# Minibinder variants against a bacterial acyl dehydratase

The target is a bacterial acyl dehydratase.

Target sequence: MNVGDTRTLELPRISRTTLALYAGASGDHNPAHIDIDACREVGIDDVFAHGMLSMAYLGHLLTDWVPQNKIRSYSVRFAAVTPVNAEPTCRGTVVRVEGSLAHLDLTTTLPDGTVTLRGTAVVTT

Starting binder sequence: RRVRRYRVRYRFRENGRDVFLDADVAVTDTSLRIEAVVTGADEADPDAVHENLYALGDRFLPTRPGSTITLTRDGDVIILEYREN

In silico complex, binder last:
Amino acid sequence: MNVGDTRTLELPRISRTTLALYAGASGDHNPAHIDIDACREVGIDDVFAHGMLSMAYLGHLLTDWVPQNKIRSYSVRFAAVTPVNAEPTCRGTVVRVEGSLAHLDLTTTLPDGTVTLRGTAVVTT
Amino acid sequence: RRVRRYRVRYRFRENGRDVFLDADVAVTDTSLRIEAVVTGADEADPDAVHENLYALGDRFLPTRPGSTITLTRDGDVIILEYREN
Repeated sequence: MNVGDTRTLELPRISRTTLALYAGASGDHNPAHIDIDACREVGIDDVFAHGMLSMAYLGHLLTDWVPQNKIRSYSVRFAAVTPVNAEPTCRGTVVRVEGSLAHLDLTTTLPDGTVTLRGTAVVTT
Repeated sequence: RRVRRYRVRYRFRENGRDVFLDADVAVTDTSLRIEAVVTGADEADPDAVHENLYALGDRFLPTRPGSTITLTRDGDVIILEYREN
């Protein structure tokens, strides 16, 4: 890995079906992710993705890039909610290499430019 | 301060087999730490392991904008930490 190396992962649309399947698999049945009527009762326009689902997708960019046993740490700050039907783009960039360690900056961005996740990772090379 | 502690065995299925996360959970109103070990399978898919660990964390403390989650490894132990500001 070299400083400036980049990788991009374009996600398919995060459909209502995707959210329903994730809710079942995760056990997080919060109506905010499932039930548009429940959302509208509290002034939210529509359902939105679980934050952990978004972290999992950004994590896929990382595991597609490097073997799991070489990932020392992966950290994410949740900057904005990801609406249903979003088509996010995950991006990673090598920003520093120190001996056998590479430091990556990671983002997930919506088509309108909104950054939903900001992350970092430390990997061995 | 008011730390609630749990010891859980979380089960999920992968390729027709049972995989377990044996986890110690420490949670407050604003923070979560899970220390987990994978058992029941020699070579579970790491994406499946991480996704289920994230799901386990989400059951204890749902994420919000402005919070940070960190996943690290210490030998066989996988550590998930969550902090709200």

All structures and binding changes here come from a computational model that predicts and assesses interfaces, and none is measured.

## Round 1: R59K

Replacing Arg59 in the binder's first helix with lysine leaves predicted affinity about the same. The arginine only grazes target Ser26 and Gly27, and the lysine just reaches Ser26. Nearby, binder Asp58 gains a hydrogen bond to target Tyr22, and binder Pro62 settles against target Asp28, without evident benefit. One long, positive side chain seems to serve as well as another at this lightly engaged position. The starting sequence remains the best design so far.

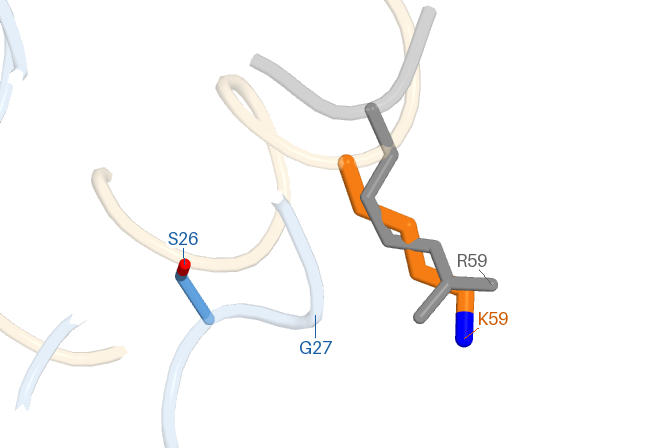
R59K beside target Ser26 and Gly27, with the old side chain in gray, the new one in orange and target residues in blue. In every panel, a dashed line is a polar contact in that particular model; only those that persist from model to model count as bonds in the text.

## Round 2: R64L+T72W

Together, R64L in a binder loop and T72W in the fourth strand are computed to be neutral. Leucine at 64, like arginine, only brushes target Phe78. Tryptophan at 72 rests against target Ser73 as threonine does, so its much larger ring finds no new partner. Binder Asp47 adds packing with target Thr63, and binder Asp58 hydrogen-bonds to target Tyr22, but the pair brings no net advantage and is not kept.

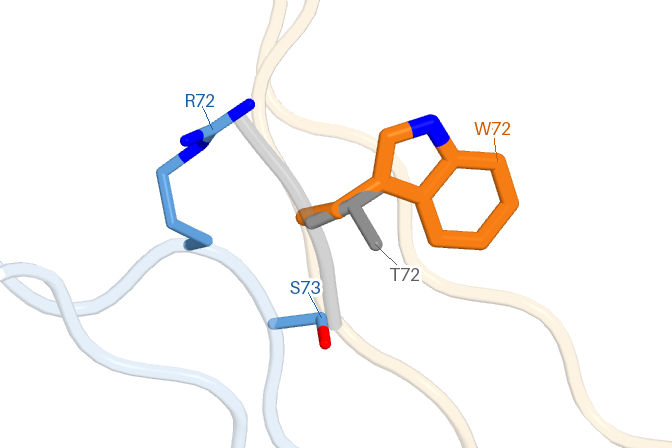
T72W with target Arg72 and Ser73.

## Round 3: R64Y

With tyrosine in place of loop residue Arg64, the binder is about as likely to bind as before, by the model. An aromatic ring could in principle stack with target Phe78, but the tyrosine stays at the margin of that residue, just as the arginine does. Arg64 stays.

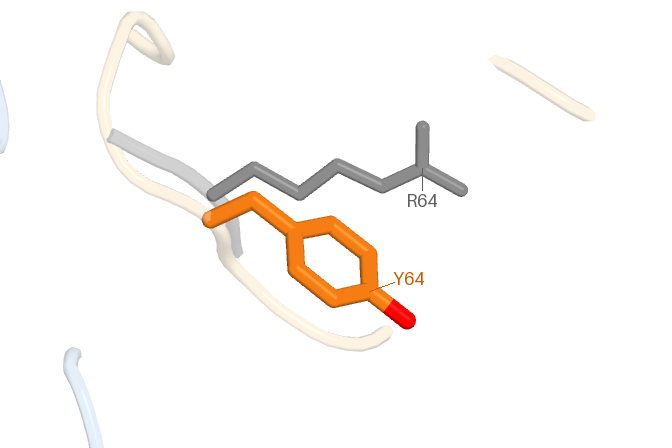
R64Y, with no target residue near enough to be drawn.

## Round 4: D47V

D47V, in the binder's first helix, is predicted to weaken binding. Asp47 lies against target His60 and forms a hydrogen bond with target Thr63. The valine variant cannot be placed on the target reliably, so its contacts are unknown and any explanation is tentative. Valine has no side-chain oxygen, and losing the means to bond with target Thr63 is a plausible cause. The replacement is dropped.

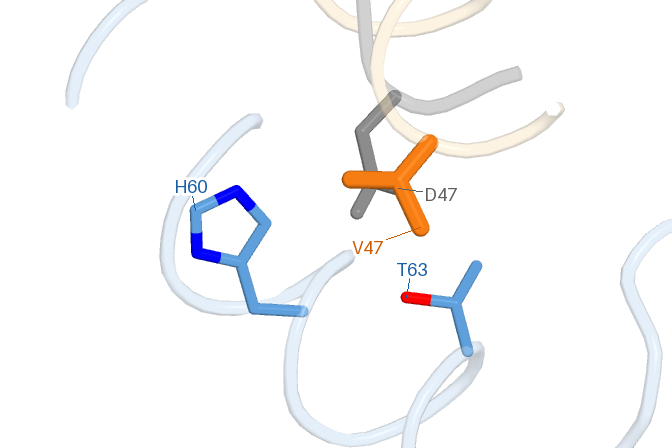
D47V with target His60 and Thr63.

## Round 5: D58A

The modelled interface holds steady when Asp58, in the binder's first helix, becomes alanine. The aspartate presses against target Asp28 and Met52, which brings two negative charges close together. Alanine removes that repulsion but is almost out of reach of both residues. Elsewhere, the backbone of binder Gly66 gains a hydrogen bond to target Arg77. The relief of charge and the loss of packing may roughly cancel, and Asp58 is retained.

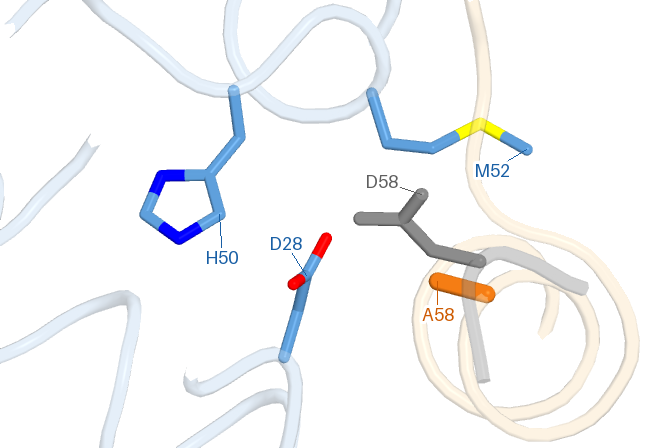
D58A with target Asp28, His50 and Met52.

## Round 6: R73I

Predicted affinity increases greatly with R73I, in the binder's fourth strand. Arg73 makes only glancing contact with target Gln68, Ile71 and Arg72. Isoleucine packs against Gln68 and Ile71, and its backbone hydrogen-bonds to that of Arg72, although binder Thr72 loses its packing with target Ser73.

The new bond lengthens an existing pairing, in which this binder strand runs along target Tyr74, Val76 and Phe78, backbone to backbone. Isoleucine is branched at its beta carbon, which suits a strand, and it offers a nonpolar surface to target Ile71. It also removes a positive charge from the vicinity of target Arg72. Any of these may contribute. The variant becomes the best design so far.

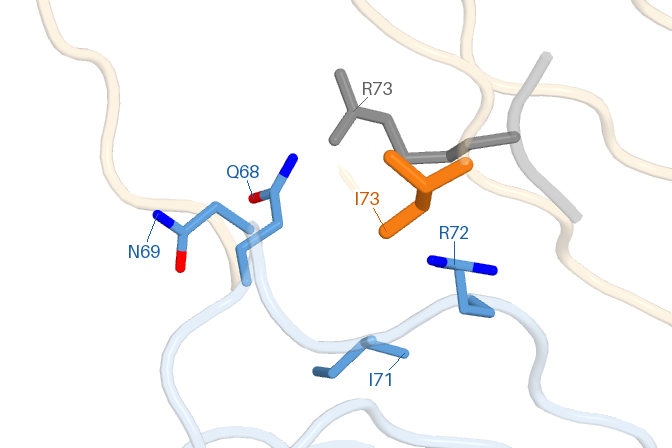
R73I with target Gln68, Asn69, Ile71 and Arg72.

## Round 7: D47T+T63A

The combination of D47T in the binder's first helix and T63A in its loop is computed to be favorable. In the best design so far, Asp47 sits close to the like charge of target Asp64. Threonine removes that charge while preserving both the packing with target His60 and the hydrogen bond to target Thr63.

The binder's own Thr63 lies against target Met52 and Phe78, whereas alanine there meets Gly51 and Phe78. Binder Tyr54 also gains contact with target Tyr74, and binder Glu51 loses its hydrogen bond to target His60. This round alone cannot divide the credit between the replacements. Both are carried forward with Ile73.

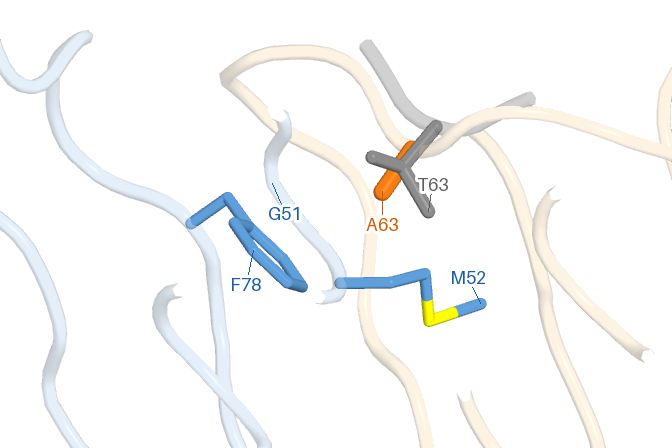
Binder replacement T63A with target Gly51, Met52 and Phe78.

## Round 8: T47D

Returning binder position 47 to aspartate, with Ala63 left in place, makes the modelled interface deteriorate. Both threonine and aspartate touch target His60 and hydrogen-bond to target Thr63, but aspartate again puts a negative charge near target Asp64, and repulsion is the likely cost.

This isolates a benefit of Thr47, while leaving the contribution of Ala63 open. Taken with the valine variant, it suggests that the site suits a side chain that can hydrogen-bond without carrying a negative charge. Thr47 stays.

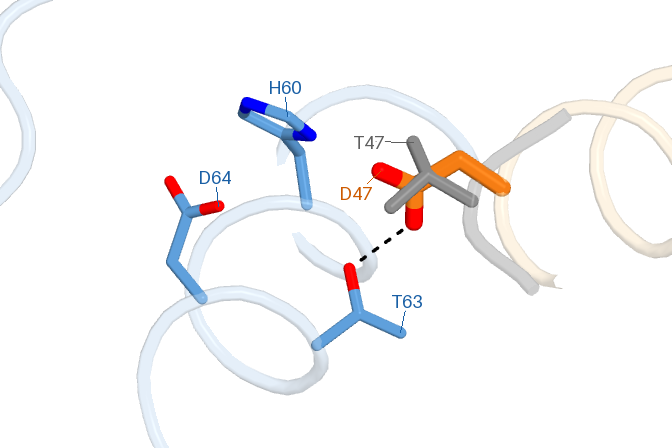
T47D with target His60, Thr63 and Asp64.

## Round 9: P46D

P46D, in the binder's first helix, has no clear effect on predicted binding. Proline leans on target Gln68. Aspartate touches both Gln68 and target Thr63, and adds a hydrogen bond to the Gln68 backbone. A carboxylate must shed water to form such a bond, which may be why the richer contacts bring no gain. Pro46 is kept.

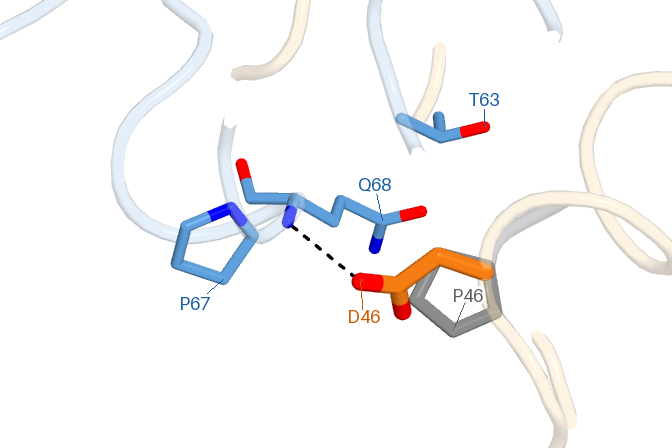
P46D with target Thr63, Pro67 and Gln68.

## Round 10: S67W

Putting tryptophan in place of Ser67, in the binder's fourth strand, is predicted neither to strengthen nor to weaken binding. Serine pairs with target Phe78 through a backbone hydrogen bond. Tryptophan loses that bond and only skims target Val76, Arg77 and Phe78.

Other shifts may compensate. Binder Asp58 hydrogen-bonds to target Tyr22, and binder Ala63 and Tyr82 both reach target Met52, with Ala63 leaving target Gly51. The replacement is not adopted.

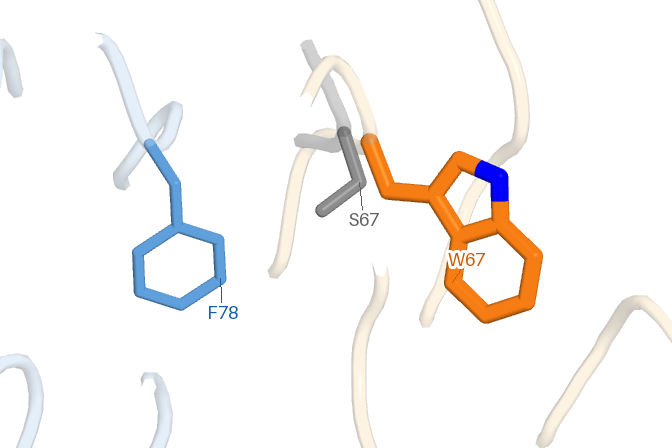
S67W with target Phe78.

## Round 11: I78L

I78L, in the binder's fifth strand, makes the design more likely to bind, by the model. Isoleucine and leucine both make only faint contact with target Gln68, and the visible gain lies elsewhere, where binder Glu51 comes to rest on target Ala56. The contacts do not explain the result well, although the different branching might alter how the binder's helix sits over its strands. Leu78 joins the best design so far.

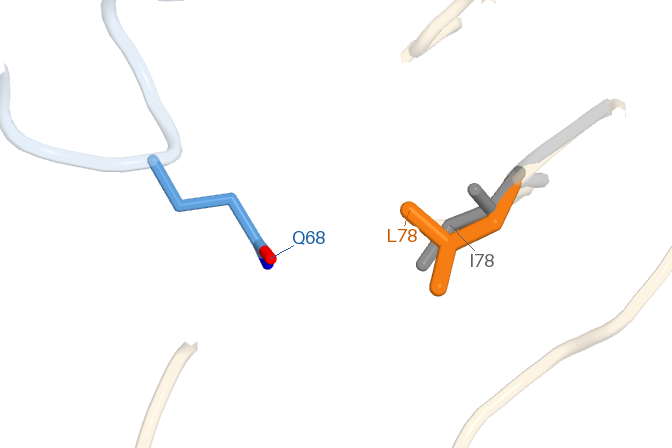
I78L with target Gln68.

## Round 12: R59N

Predicted affinity is essentially unchanged by R59N in the binder's first helix. In the best design so far, Arg59 now hydrogen-bonds to the backbone of target Ser26, and asparagine does the same. A shorter, neutral amide can evidently fill this role, which suggests that arginine's charge and length matter little here. Arg59 remains.

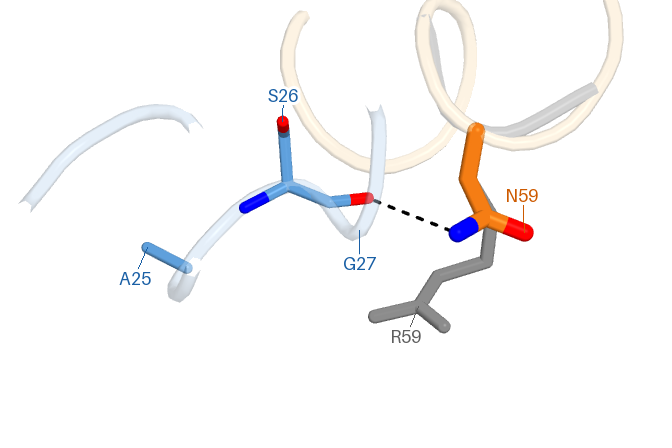
R59N with target Ala25, Ser26 and Gly27.

## Round 13: S67Q+I69L

S67Q and I69L, both in the binder's fourth strand, leave the modelled interface about as good as before. Glutamine keeps serine's backbone pairing with target Phe78. Leucine reproduces the contacts of isoleucine, packing against target Met52, Met55 and Phe78 while its backbone bonds to target Ser75 and Val76. Main-chain bonds can survive a change of side chain, and leucine matches isoleucine in size and nonpolar character, which probably accounts for the tolerance. Neither replacement is carried forward.

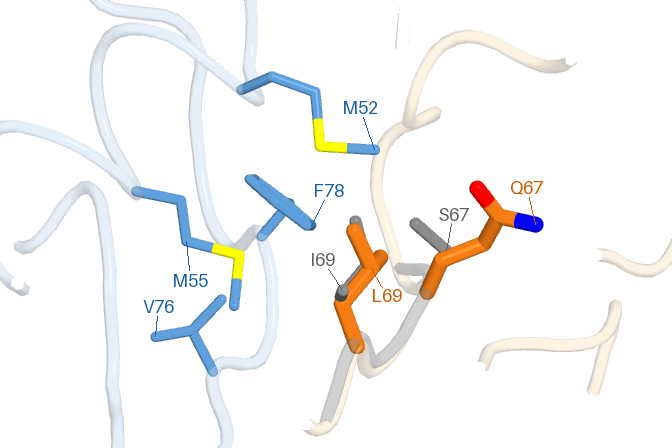
S67Q+I69L with target Met52, Met55, Val76 and Phe78.

## Round 14: Y54F

Y54F, which removes a hydroxyl from the binder's first helix, is computed to make little difference. Either ring lies against target Met52, Met55, Ala56 and Tyr74, so the ring itself appears to be what this largely nonpolar patch uses.

Around it, gains and losses may balance. Binder His50 gains packing and a hydrogen bond with target Tyr74, and binder Pro65 meets target Phe78. Binder Ala63 leaves target Gly51, while binder Ile69 loses its backbone bond to target Ser75 and its packing with Phe78. Tyr54 is retained.

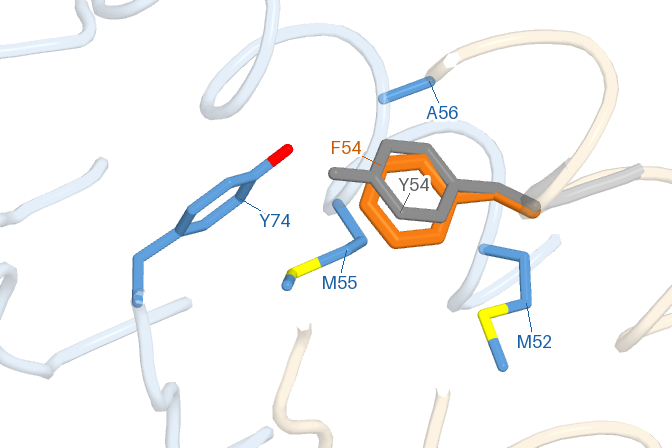
Y54F with target Met52, Met55, Ala56 and Tyr74.

## Round 15: R64I

By the model, isoleucine in place of binder Arg64 makes binding no more or less likely. Both side chains hardly reach target Phe78 from the loop. As with leucine and tyrosine, a more hydrophobic residue seems to have too little target surface within range to be useful. The best design so far is unchanged.

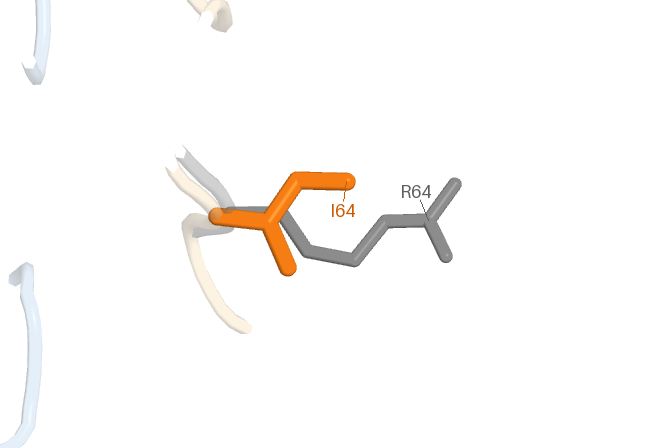
R64I, with no target residue close enough to appear.

## Round 16: I69A

Shortening Ile69 to alanine in the binder's fourth strand is predicted to strengthen binding. Alanine gives up contact with target Met52, but still touches target Met55 and Phe78 and keeps the backbone bonds to target Ser75 and Val76. Binder Ala63 now packs against Met52, and binder Tyr82, from the fifth strand, reaches both Met52 and Phe78.

A reasonable inference is that the smaller side chain lets its neighbours close in on this nonpolar patch, where isoleucine or the equally bulky leucine takes up the room. Ala69 is carried forward.

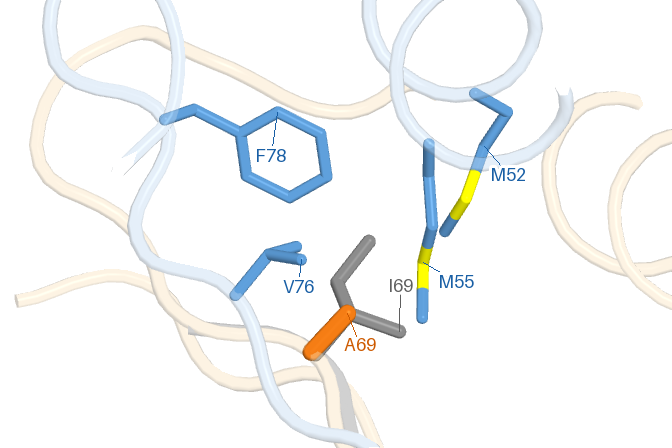
I69A with target Met52, Met55, Val76 and Phe78.

## Round 17: Y54F

With Ala69 now in the binder, Y54F again leaves predicted affinity about level. Phenylalanine covers target Met52, Met55, Ala56 and Tyr74 just as tyrosine does. Binder His50 once more gains packing and a hydrogen bond with target Tyr74, but loses its packing with target Gln68, and binder Ala63 draws away from target Met52. The hydroxyl looks dispensable in both backgrounds, yet removing it brings no advantage, so Tyr54 stays.

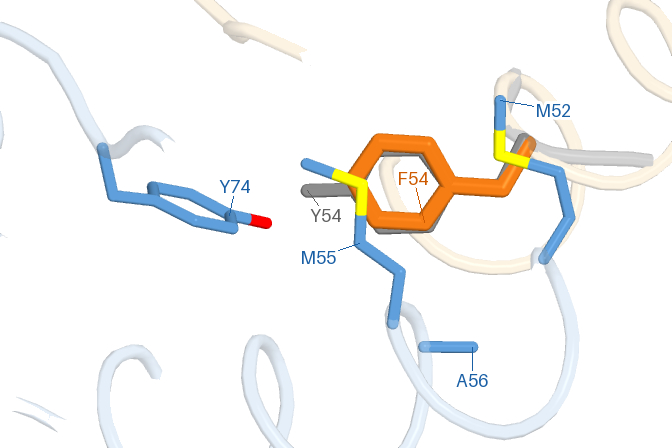
Y54F beside target Met52, Met55, Ala56 and Tyr74.

## The best design overall

The highest-ranked variant is the one from round 16, carrying D47T+T63A+I69A+R73I+I78L. Its predicted binding is far stronger than that of the starting design, and its interface is modelled with confidence.

Final binder sequence: RRVRRYRVRYRFRENGRDVFLDADVAVTDTSLRIEAVVTGADEADPTAVHENLYALGDRFLPARPGSTATLTIDGDVLILEYREN

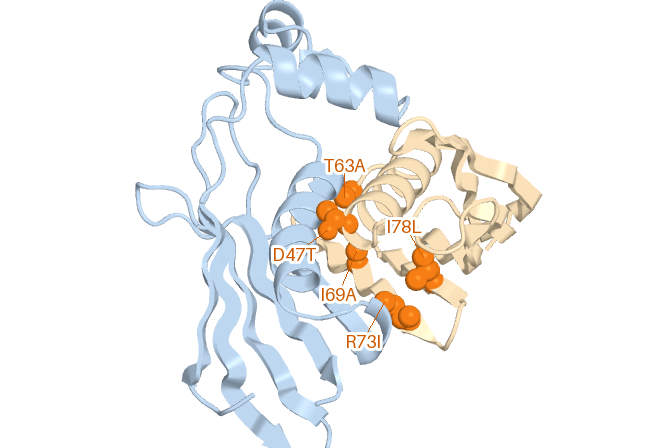
The whole final complex, with the target in pale blue, the binder in pale orange and the side chains that differ from the start as orange spheres.

## What this target wants from a binder

The predictions favor a binder that pairs a strand with the target's strand and lays a helix alongside. Binder positions 66, 67, 69, 71 and 73 supply backbone hydrogen bonds along the target from Phe78 to Arg72. The largest predicted gain comes at position 73, where nonpolar, beta-branched isoleucine extends the pairing and meets target Gln68 and Ile71. At position 69 the model prefers a small side chain, apparently so that binder Ala63 and Tyr82 can share the surface of target Met52 and Phe78. Leucine is favored over isoleucine at binder position 78, for unclear reasons.

On the binder's helix, the predictions favor a neutral, hydrogen-bonding residue such as threonine at 47, facing target His60 and Thr63. Either tyrosine or phenylalanine at 54 covers target Met52, Met55, Ala56 and Tyr74. The replacements tried at binder positions 46, 58, 59, 64, 67 and 72 make little computed difference, even when they add bulk or a hydrogen bond.

The choices to avoid, by the model, are arginine at binder position 73, a bulky aliphatic residue at 69 and, at 47, either a negative charge near target Asp64 or, less certainly, a side chain that cannot hydrogen-bond.